Researcher: The target is a bacterial acyl-CoA-binding protein: MSDLDTRFAKARKDVQQLSMPLSASSRLELYALFRQATEGDIRSNPPRFNDIIGWHRYDARERLKGMAKHDAKEQYIELVNRLKNAETW
The starting binder is a nanobody, numbered sequentially along its chain: EVQLVESGGGLVQAGESLRLSCAASGSIISTGVVGWYRQPPGKQREGVAAISGEKAIKYAESVKGRFAISKANAKNTVYLQMNSLRPEDTAVYYCKVDTLTAGYWGQGTQVTVSS

A model of the two together, with the target as the first chain:
């Protein structure tokens, strides 16, 4: 397991332990970075017209198309660190 | 409060084209899920086309290949180009924008296609 993979796994645990509720946009960004980091580019079609949450998830993943998995892991870690710092003030 | 205003409807002959516009009073087009819906006479409202971001686009099967959705973020406007119109496309057309926190509907614009 690489150093990056260890840091990524730790970030996943850390985000679950945050005491403050995450904003919808933060949850969406974490979701998209996680899927890019683990699965790569989104390959599915857009969801049904009335699946609004699904559309926002689809769009968030589409914006990350082309990002290398390792870059997505780094950005995920950075985002989690930013969220942790927001709690320490 | 954000408002959506549709325009471009009217009466046309089958086979002709129309371009609908939906202008938003706030900056919600670039970040929202934008859709066109229609309500034919005596029927339930149905989805026609939707766009999110730059490339996430969906069409109803009945309009695929004939209609094209696009947007101009700088103008806060979404468009529906409707080609090869048929009498069954007759409906009130509505735009809708769904942000992460709220949904907004326009007032609707009538499209009537005569044979």
């Amino acid at each position: 397991m690489s150093d990056l993979d260890t840091r990524f796994a730790k970030a996943r645990k850390d985000v679950q332990q945050l005491s403050m509720p995450l904003s919808a946009s933060s949850r969406l960004e974490l979701y998209a970075l996680f899927r890019q980091a683990t699965e790569g580019d989104i390959r599915s079609n857009p969801p049904r017209f009335n699946d609004i949450i699904g559309w926002h998830r689809y769009d968030a993943r589409e914006r990350l198309k082309g990002m290398a998995k390792h870059d997505a892991k780094e950005q995920y870690i950075e985002l989690v660190n930013r969220l942790k710092n927001a709690e320490t003030w | 409060e954000v408002q959506l205003v549709e325009s471009g409807g009217g009466l046309v002959q089958a086979g002709e084209s129309l371009r609908l516009s939906c202008a938003a009073s706030g900056s919600i087009i670039s970040t929202g899920v934008v859709g066109w819906y229609r309500q034919p006479p005596g029927k339930q409202r149905e989805g026609v086309a939707a766009i999110s971001g730059e490339k996430a686009i969906k069409y109803a099967e009945s309009v695929k290949g004939r209609f094209a959705i696009s947007k101009a973020n700088a103008k806060n406007t979404v468009y529906l180009q409707m080609n090869s119109l048929r009498p069954e496309d007759t409906a009130v057309y509505y735009c809708k924008v769904d942000t992460l926190t709220a949904g907004y509907w326009g007032q609707g614009t009538q499209v009537t296609v005569s044979s």
Where do they meet?

Modeller: Mainly at the target's helical stretch from Ile52 to Arg63 and the preceding loop, which carries Phe49. The binder's CDR2 lies against Trp55 and Asp59, while CDR3 reaches Ile52, His56 and Leu28. All structures and binding effects here are computed, not measured.

Researcher: What do S52D and T99Y do to the starting design?

Modeller: Predicted affinity falls sharply, and no reliable pose emerges. The binder's Ser52 originally hydrogen-bonds to the target's Asp59, so an aspartate there could repel its partner. Tyrosine may also disturb Thr99's backbone bond to the target's His56.

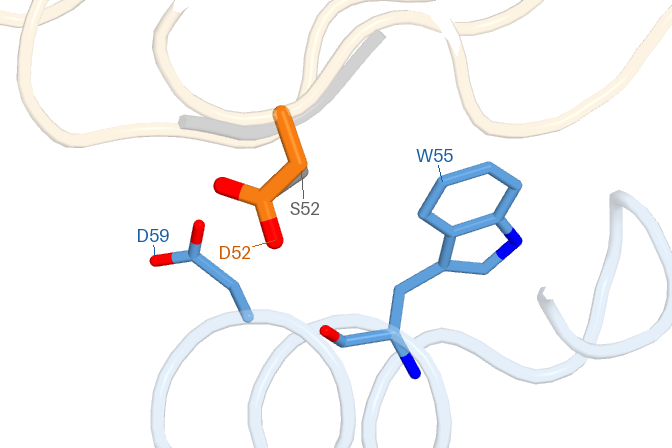
S52D overlaid on the earlier pose near target Trp55 and Asp59, with the old side chain gray, the new one orange and target residues blue. These views use one predicted model apiece and draw its polar contacts as dashes; the text counts only contacts that most of the models share.

Researcher: And T31D with D98R?

Modeller: The pair underperforms badly in silico and cannot be placed with confidence. The binder's Thr31 only grazes the target's His56, while Asp98 rests against its Ile52. A long, charged arginine may suit that hydrophobic neighbour poorly.

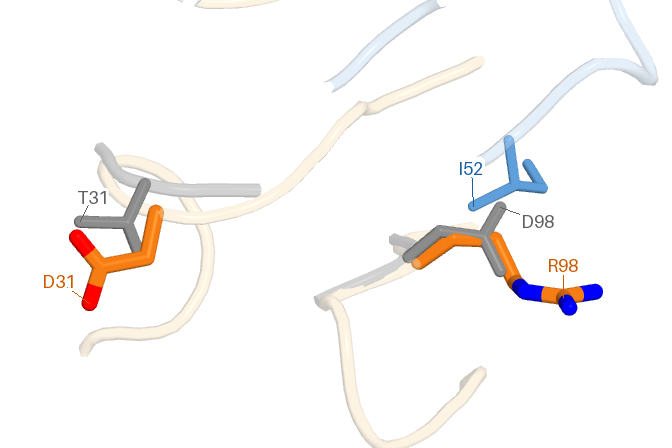
D98R and T31D, with target Ile52.

Researcher: What about V33A and G53D?

Modeller: This variant is predicted to bind far more weakly, with no dependable pose. Alanine trims the valine that touches the target's Trp55 and His56. Gly53 bonds through its backbone to the target's Asp59, so adding a negative charge there is plausibly costly.

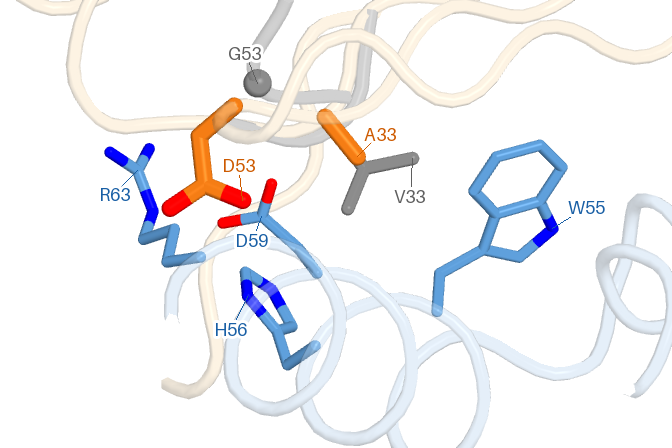
V33A and G53D overlaid on the earlier pose, with target Trp55, His56, Asp59 and Arg63.

Researcher: How do G53M and K55R fare?

Modeller: Predicted affinity rises, and this becomes the running best. Met53 keeps the backbone bond and adds side-chain contact with the target's His56 and Asp59. The binder's Glu54 now engages Asp59 and Arg63, although Ser52 loses some contact with Asp59. Arg55 has no lasting partner, where lysine brushed the target's Glu62, so methionine is the likelier contributor.

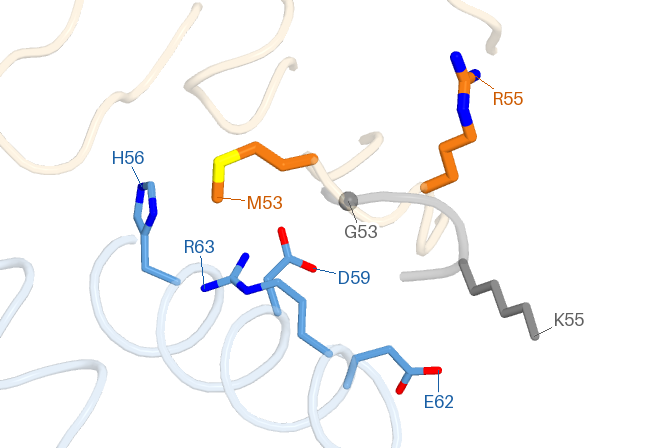
G53M and K55R, with target His56, Asp59, Glu62 and Arg63.

Researcher: On that background, S52A and L100F?

Modeller: They underperform by a wide margin in silico, leaving the pose uncertain. Alanine removes the hydroxyl that bonds to the target's Asp59. Phenylalanine may be too bulky for Leu100's place among the target's Ser25, Leu28 and His56.

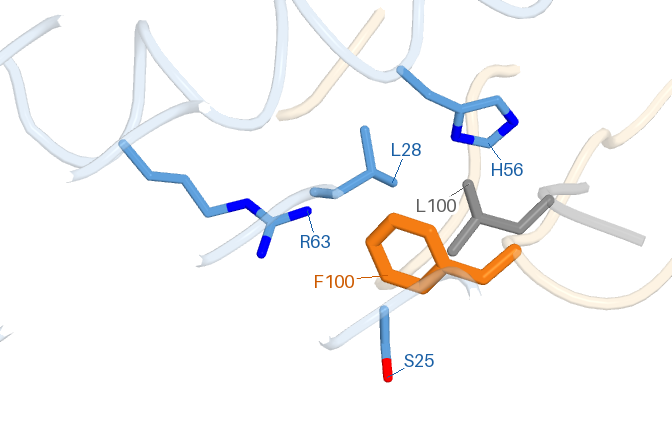
L100F, with target Ser25, Leu28 and His56.

Researcher: V33Y with L100Q?

Modeller: Predicted affinity falls steeply, again without a trustworthy pose. Tyrosine could crowd the target's Trp55, which valine touches, and glutamine puts a polar amide where leucine meets the target's Leu28.

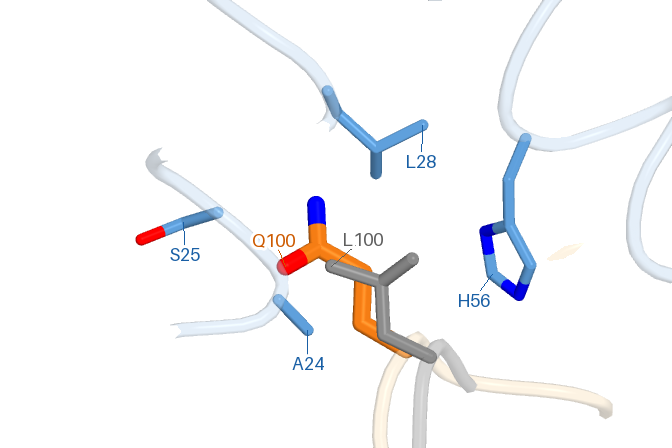
L100Q, with target Ala24, Ser25, Leu28 and His56.

Researcher: Y59L with L100Y?

Modeller: That design is predicted to bind more weakly. The binder's position 59 skims the target's Phe49 before and after. Tyr100 keeps Leu28 and His56, trades Ser25 for Ala24 and Ile53, and adds a backbone bond to His56. These contacts don't explain the decline.

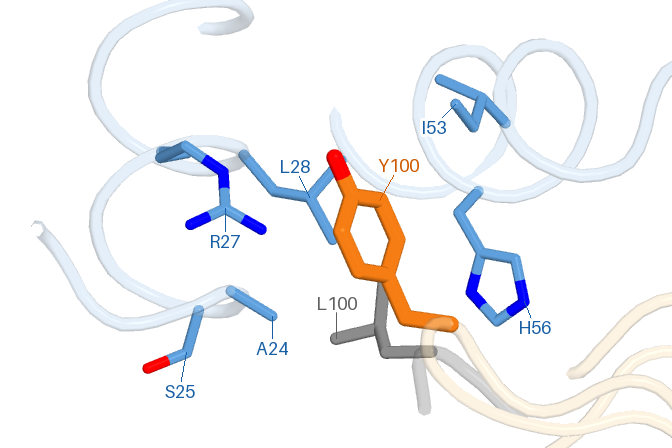
L100Y, with target Ala24, Leu28, Ile53 and His56.

Researcher: What happens with A50Y and E54R?

Modeller: The variant heavily underperforms in silico. Arg54 keeps the backbone bond to the target's Asp59, but replaces glutamate's salt bridge to Arg63 with a like charge. Tyr50 adds the target's Ile52 to alanine's partners, Phe49 and Trp55, yet may crowd them.

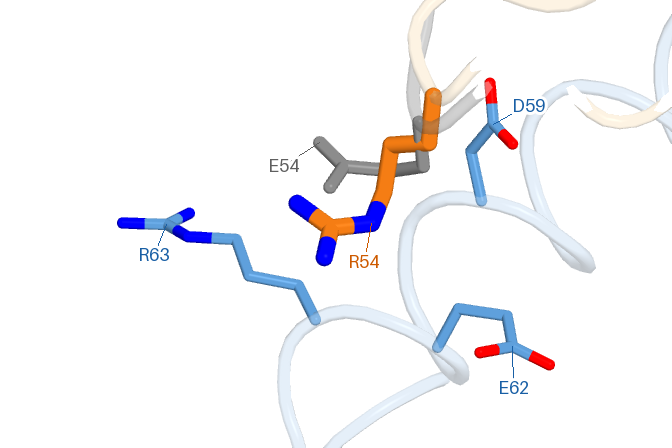
E54R, with target Asp59, Glu62 and Arg63.

Researcher: S52T and K58E?

Modeller: Predicted affinity falls a long way, and the binder finds no convincing placement. Lys58 lies along the target's Pro47, Arg48, Phe49 and Trp55, where shorter, negative glutamate may fit poorly. Threonine retains a hydroxyl at 52, but its extra methyl could hinder the bond to the target's Asp59.

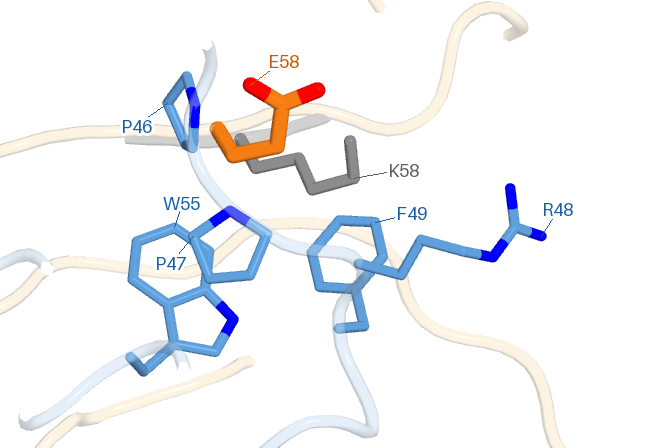
K58E, with target Pro47, Arg48, Phe49 and Trp55.

Researcher: A50L together with D98L?

Modeller: Together they underperform in silico. Both leucines keep the old partners: the target's Phe49 and Trp55 for position 50, Ile52 and His56 for 98. The binder's Met53 loses some contact with Asp59, hinting that the added bulk shifts the fit.

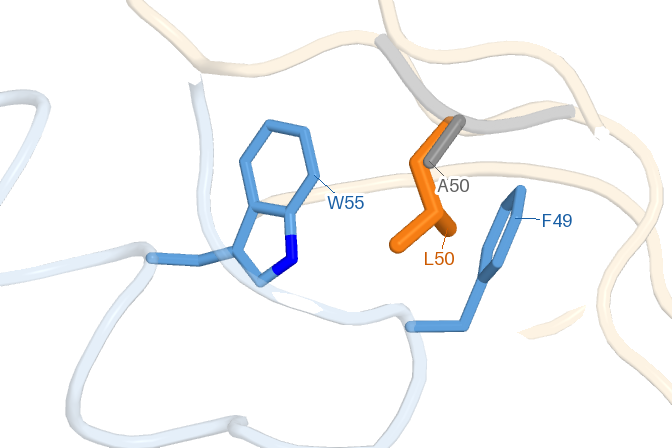
A50L, with target Phe49 and Trp55.

Researcher: And M53N with T99Y?

Modeller: The binder is predicted to bind much more weakly, and its pose is unresolved. Shorter, polar asparagine may not reproduce methionine's fit against the target's His56 and Asp59. Thr99 only brushes His56, but T99Y also features in the first round's decline, so either mutation could be responsible.

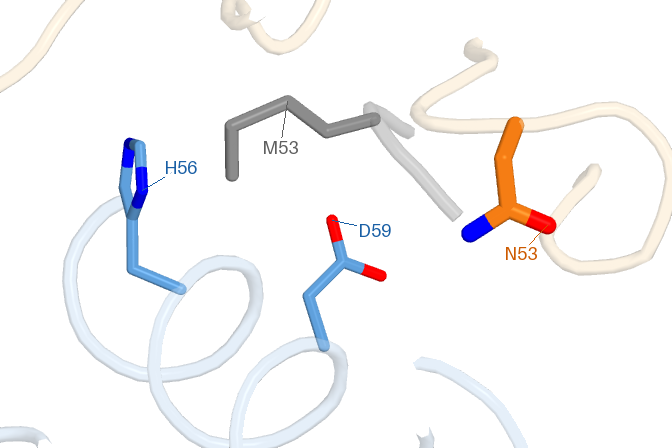
M53N overlaid on the earlier pose, with target His56 and Asp59.

Researcher: What does G32S with M53G give?

Modeller: Predicted affinity falls. Ser32 makes only a faint new contact with the target's His56. Gly53 keeps the backbone bond to Asp59, but methionine's packing disappears, as do the binder's Glu54 contacts with Asp59 and Arg63. Ser52 regains some contact with Asp59. This largely reverses the changes seen with G53M, supporting a role for methionine.

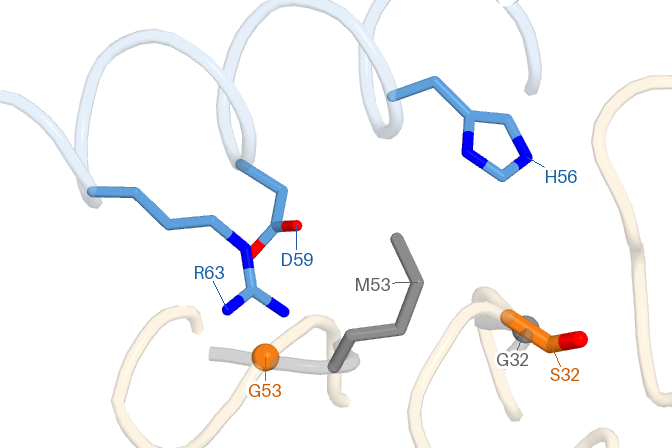
M53G and G32S, with target His56, Asp59 and Arg63.

Researcher: S52A paired with D98N?

Modeller: This pairing is predicted to bind more weakly. Asn98 preserves aspartate's contacts with the target's Ile52 and His56. Ala52 touches Trp55 and Asp59 but cannot make serine's hydrogen bond, the likelier cost. The pose survives, so S52A alone probably doesn't account for its loss alongside L100F.

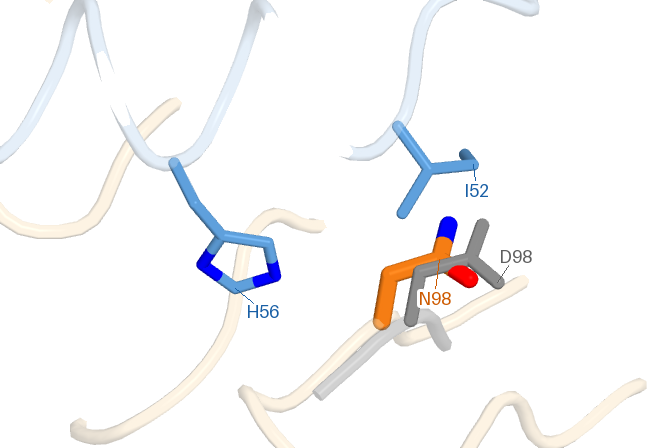
D98N, with target Ile52 and His56.

Researcher: How about A56I and D98G?

Modeller: The variant outperforms the running best in silico and takes its place. Alanine reaches only the target's Tyr58, whereas Ile56 also meets Pro46, Trp55 and Glu62, plausibly filling spare room. Gly98 gives up Ile52 but keeps its backbone bond to the target's His56. The binder's Leu100 gains a backbone bond to His56 too, and Lys58 swaps packing against Pro47 for a bond to its backbone. The two mutations' contributions cannot be separated.

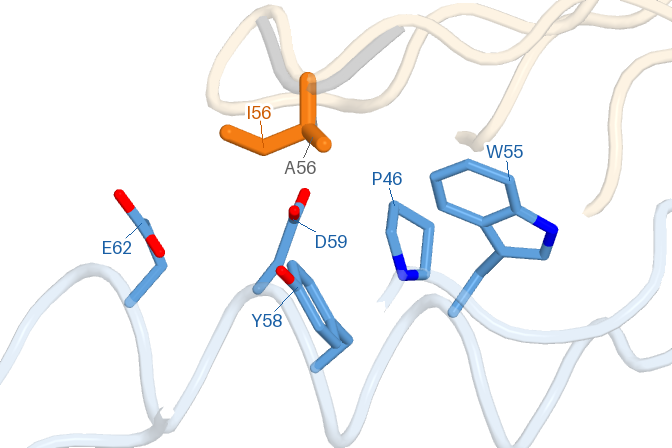
A56I, with target Pro46, Trp55, Tyr58 and Glu62.

Researcher: From there, V33F and K96W?

Modeller: Predicted affinity falls markedly. Position 33 still touches the target's Trp55, and 96 its Ile52. However, the binder loses Tyr37's packing against Phe49, Ala50's against Trp55, and Lys58's bond to Pro47. The larger rings may be wedging the surfaces apart.

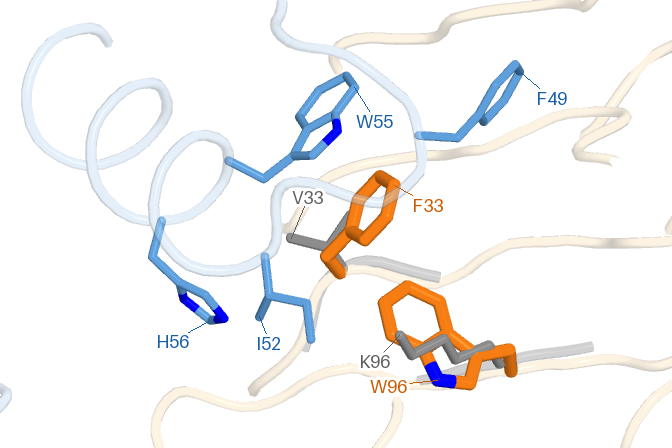
V33F and K96W, with target Phe49, Ile52, Trp55 and His56.

Researcher: I56L with L100N?

Modeller: These underperform severely in silico. Leu56 keeps the target's Tyr58 and Glu62 but loses Pro46 and Trp55, suggesting that branching matters. Asn100 keeps its neighbours and adds a hydrogen bond to the target's Ser25, while the binder's Val33 regains His56. Those gains may not offset placing an amide beside Leu28.

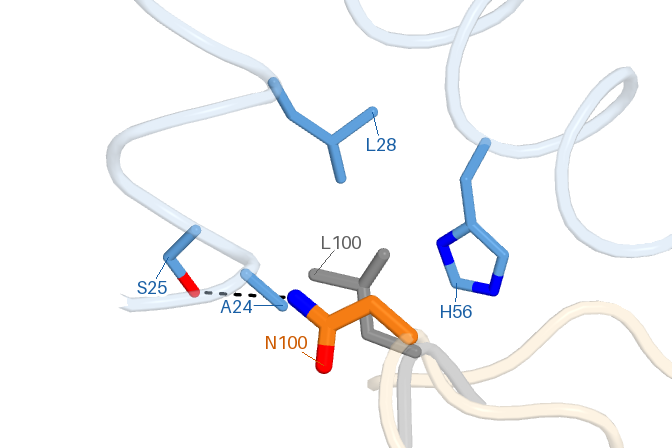
L100N, with target Ala24, Ser25, Leu28 and His56.

Researcher: V33L and S52F?

Modeller: The result is predicted to bind far more weakly. Leu33 gains the target's Ile52, and Phe52 touches His56 and Asp59 as well as Trp55, but serine's hydrogen bond is gone. The binder's Met53 loses its contacts, and its Arg55 approaches the target's like-charged Arg63. The added bulk seems to displace CDR2.

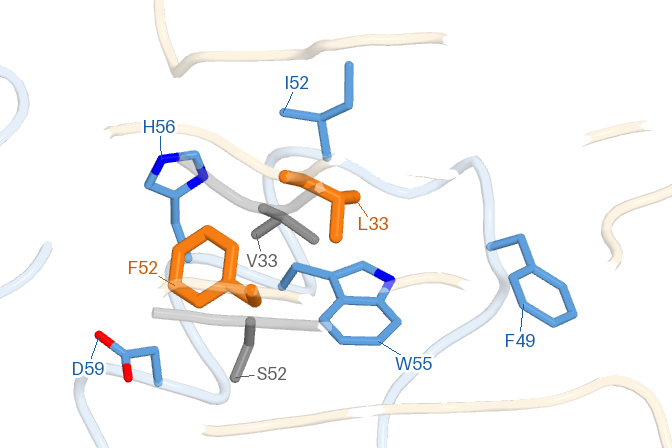
S52F and V33L, with target Ile52, Trp55, His56 and Asp59.

Researcher: And E54F with K58F?

Modeller: In silico, this underperforms greatly. Phe54 stays against the target's Asp59 and Arg63 but cannot form the salt bridge. Phe58 keeps Trp55 and gains Pro46, while losing Phe49 and the bond to Pro47. The binder's Met53 also disengages, and small gains at Val33 and Ser52 apparently fail to compensate.

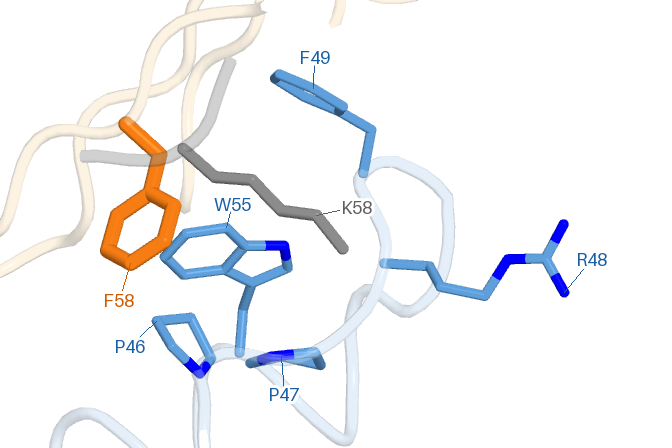
K58F, with target Pro46, Pro47, Phe49 and Trp55.

Researcher: Which design comes out on top?

Modeller: The one carrying G53M, K55R, A56I and D98G. It is predicted to bind far more tightly than the start, with moderate confidence in its interface: EVQLVESGGGLVQAGESLRLSCAASGSIISTGVVGWYRQPPGKQREGVAAISMERIIKYAESVKGRFAISKANAKNTVYLQMNSLRPEDTAVYYCKVGTLTAGYWGQGTQVTVSS

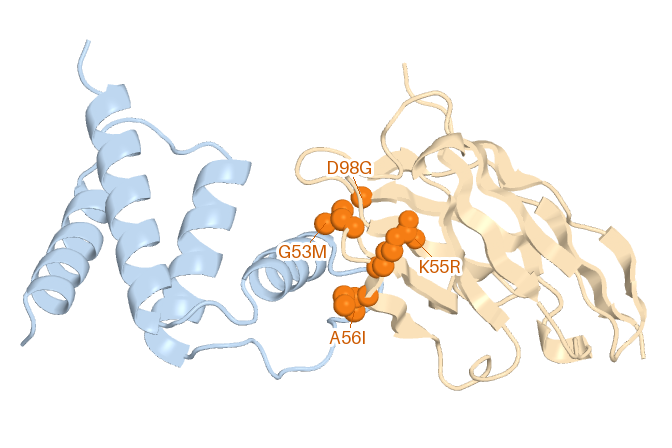
The final complex, with the target pale blue, the binder pale orange and side chains that differ from the start as orange spheres.

Researcher: So what does this target want from a binder?

Modeller: Every round pairs two mutations, so individual preferences are inferences. The predictions favor compact binder residues at 33, 50 and 52 around the target's Trp55, with Ser52 hydrogen-bonding to Asp59. They favor methionine at 53 against the target's His56 and Asp59, glutamate at 54 opposite Arg63, and isoleucine at 56 among Pro46, Trp55 and Tyr58. The binder's Lys58 suits the target's loop, bonding to Pro47 and lying against Phe49, which the binder's Tyr37 also holds. In CDR3, they favor Gly98 and Leu100, both bonding through the backbone to the target's His56, with the leucine beside Leu28.

They disfavor acids at 52 or 53 near the target's Asp59, losing the charges at 54 and 58, polar amides at 100, and aromatic rings at 33, 50, 52 or 100. Extra bulk appears useful where there is room for it and the existing hydrogen bonds survive.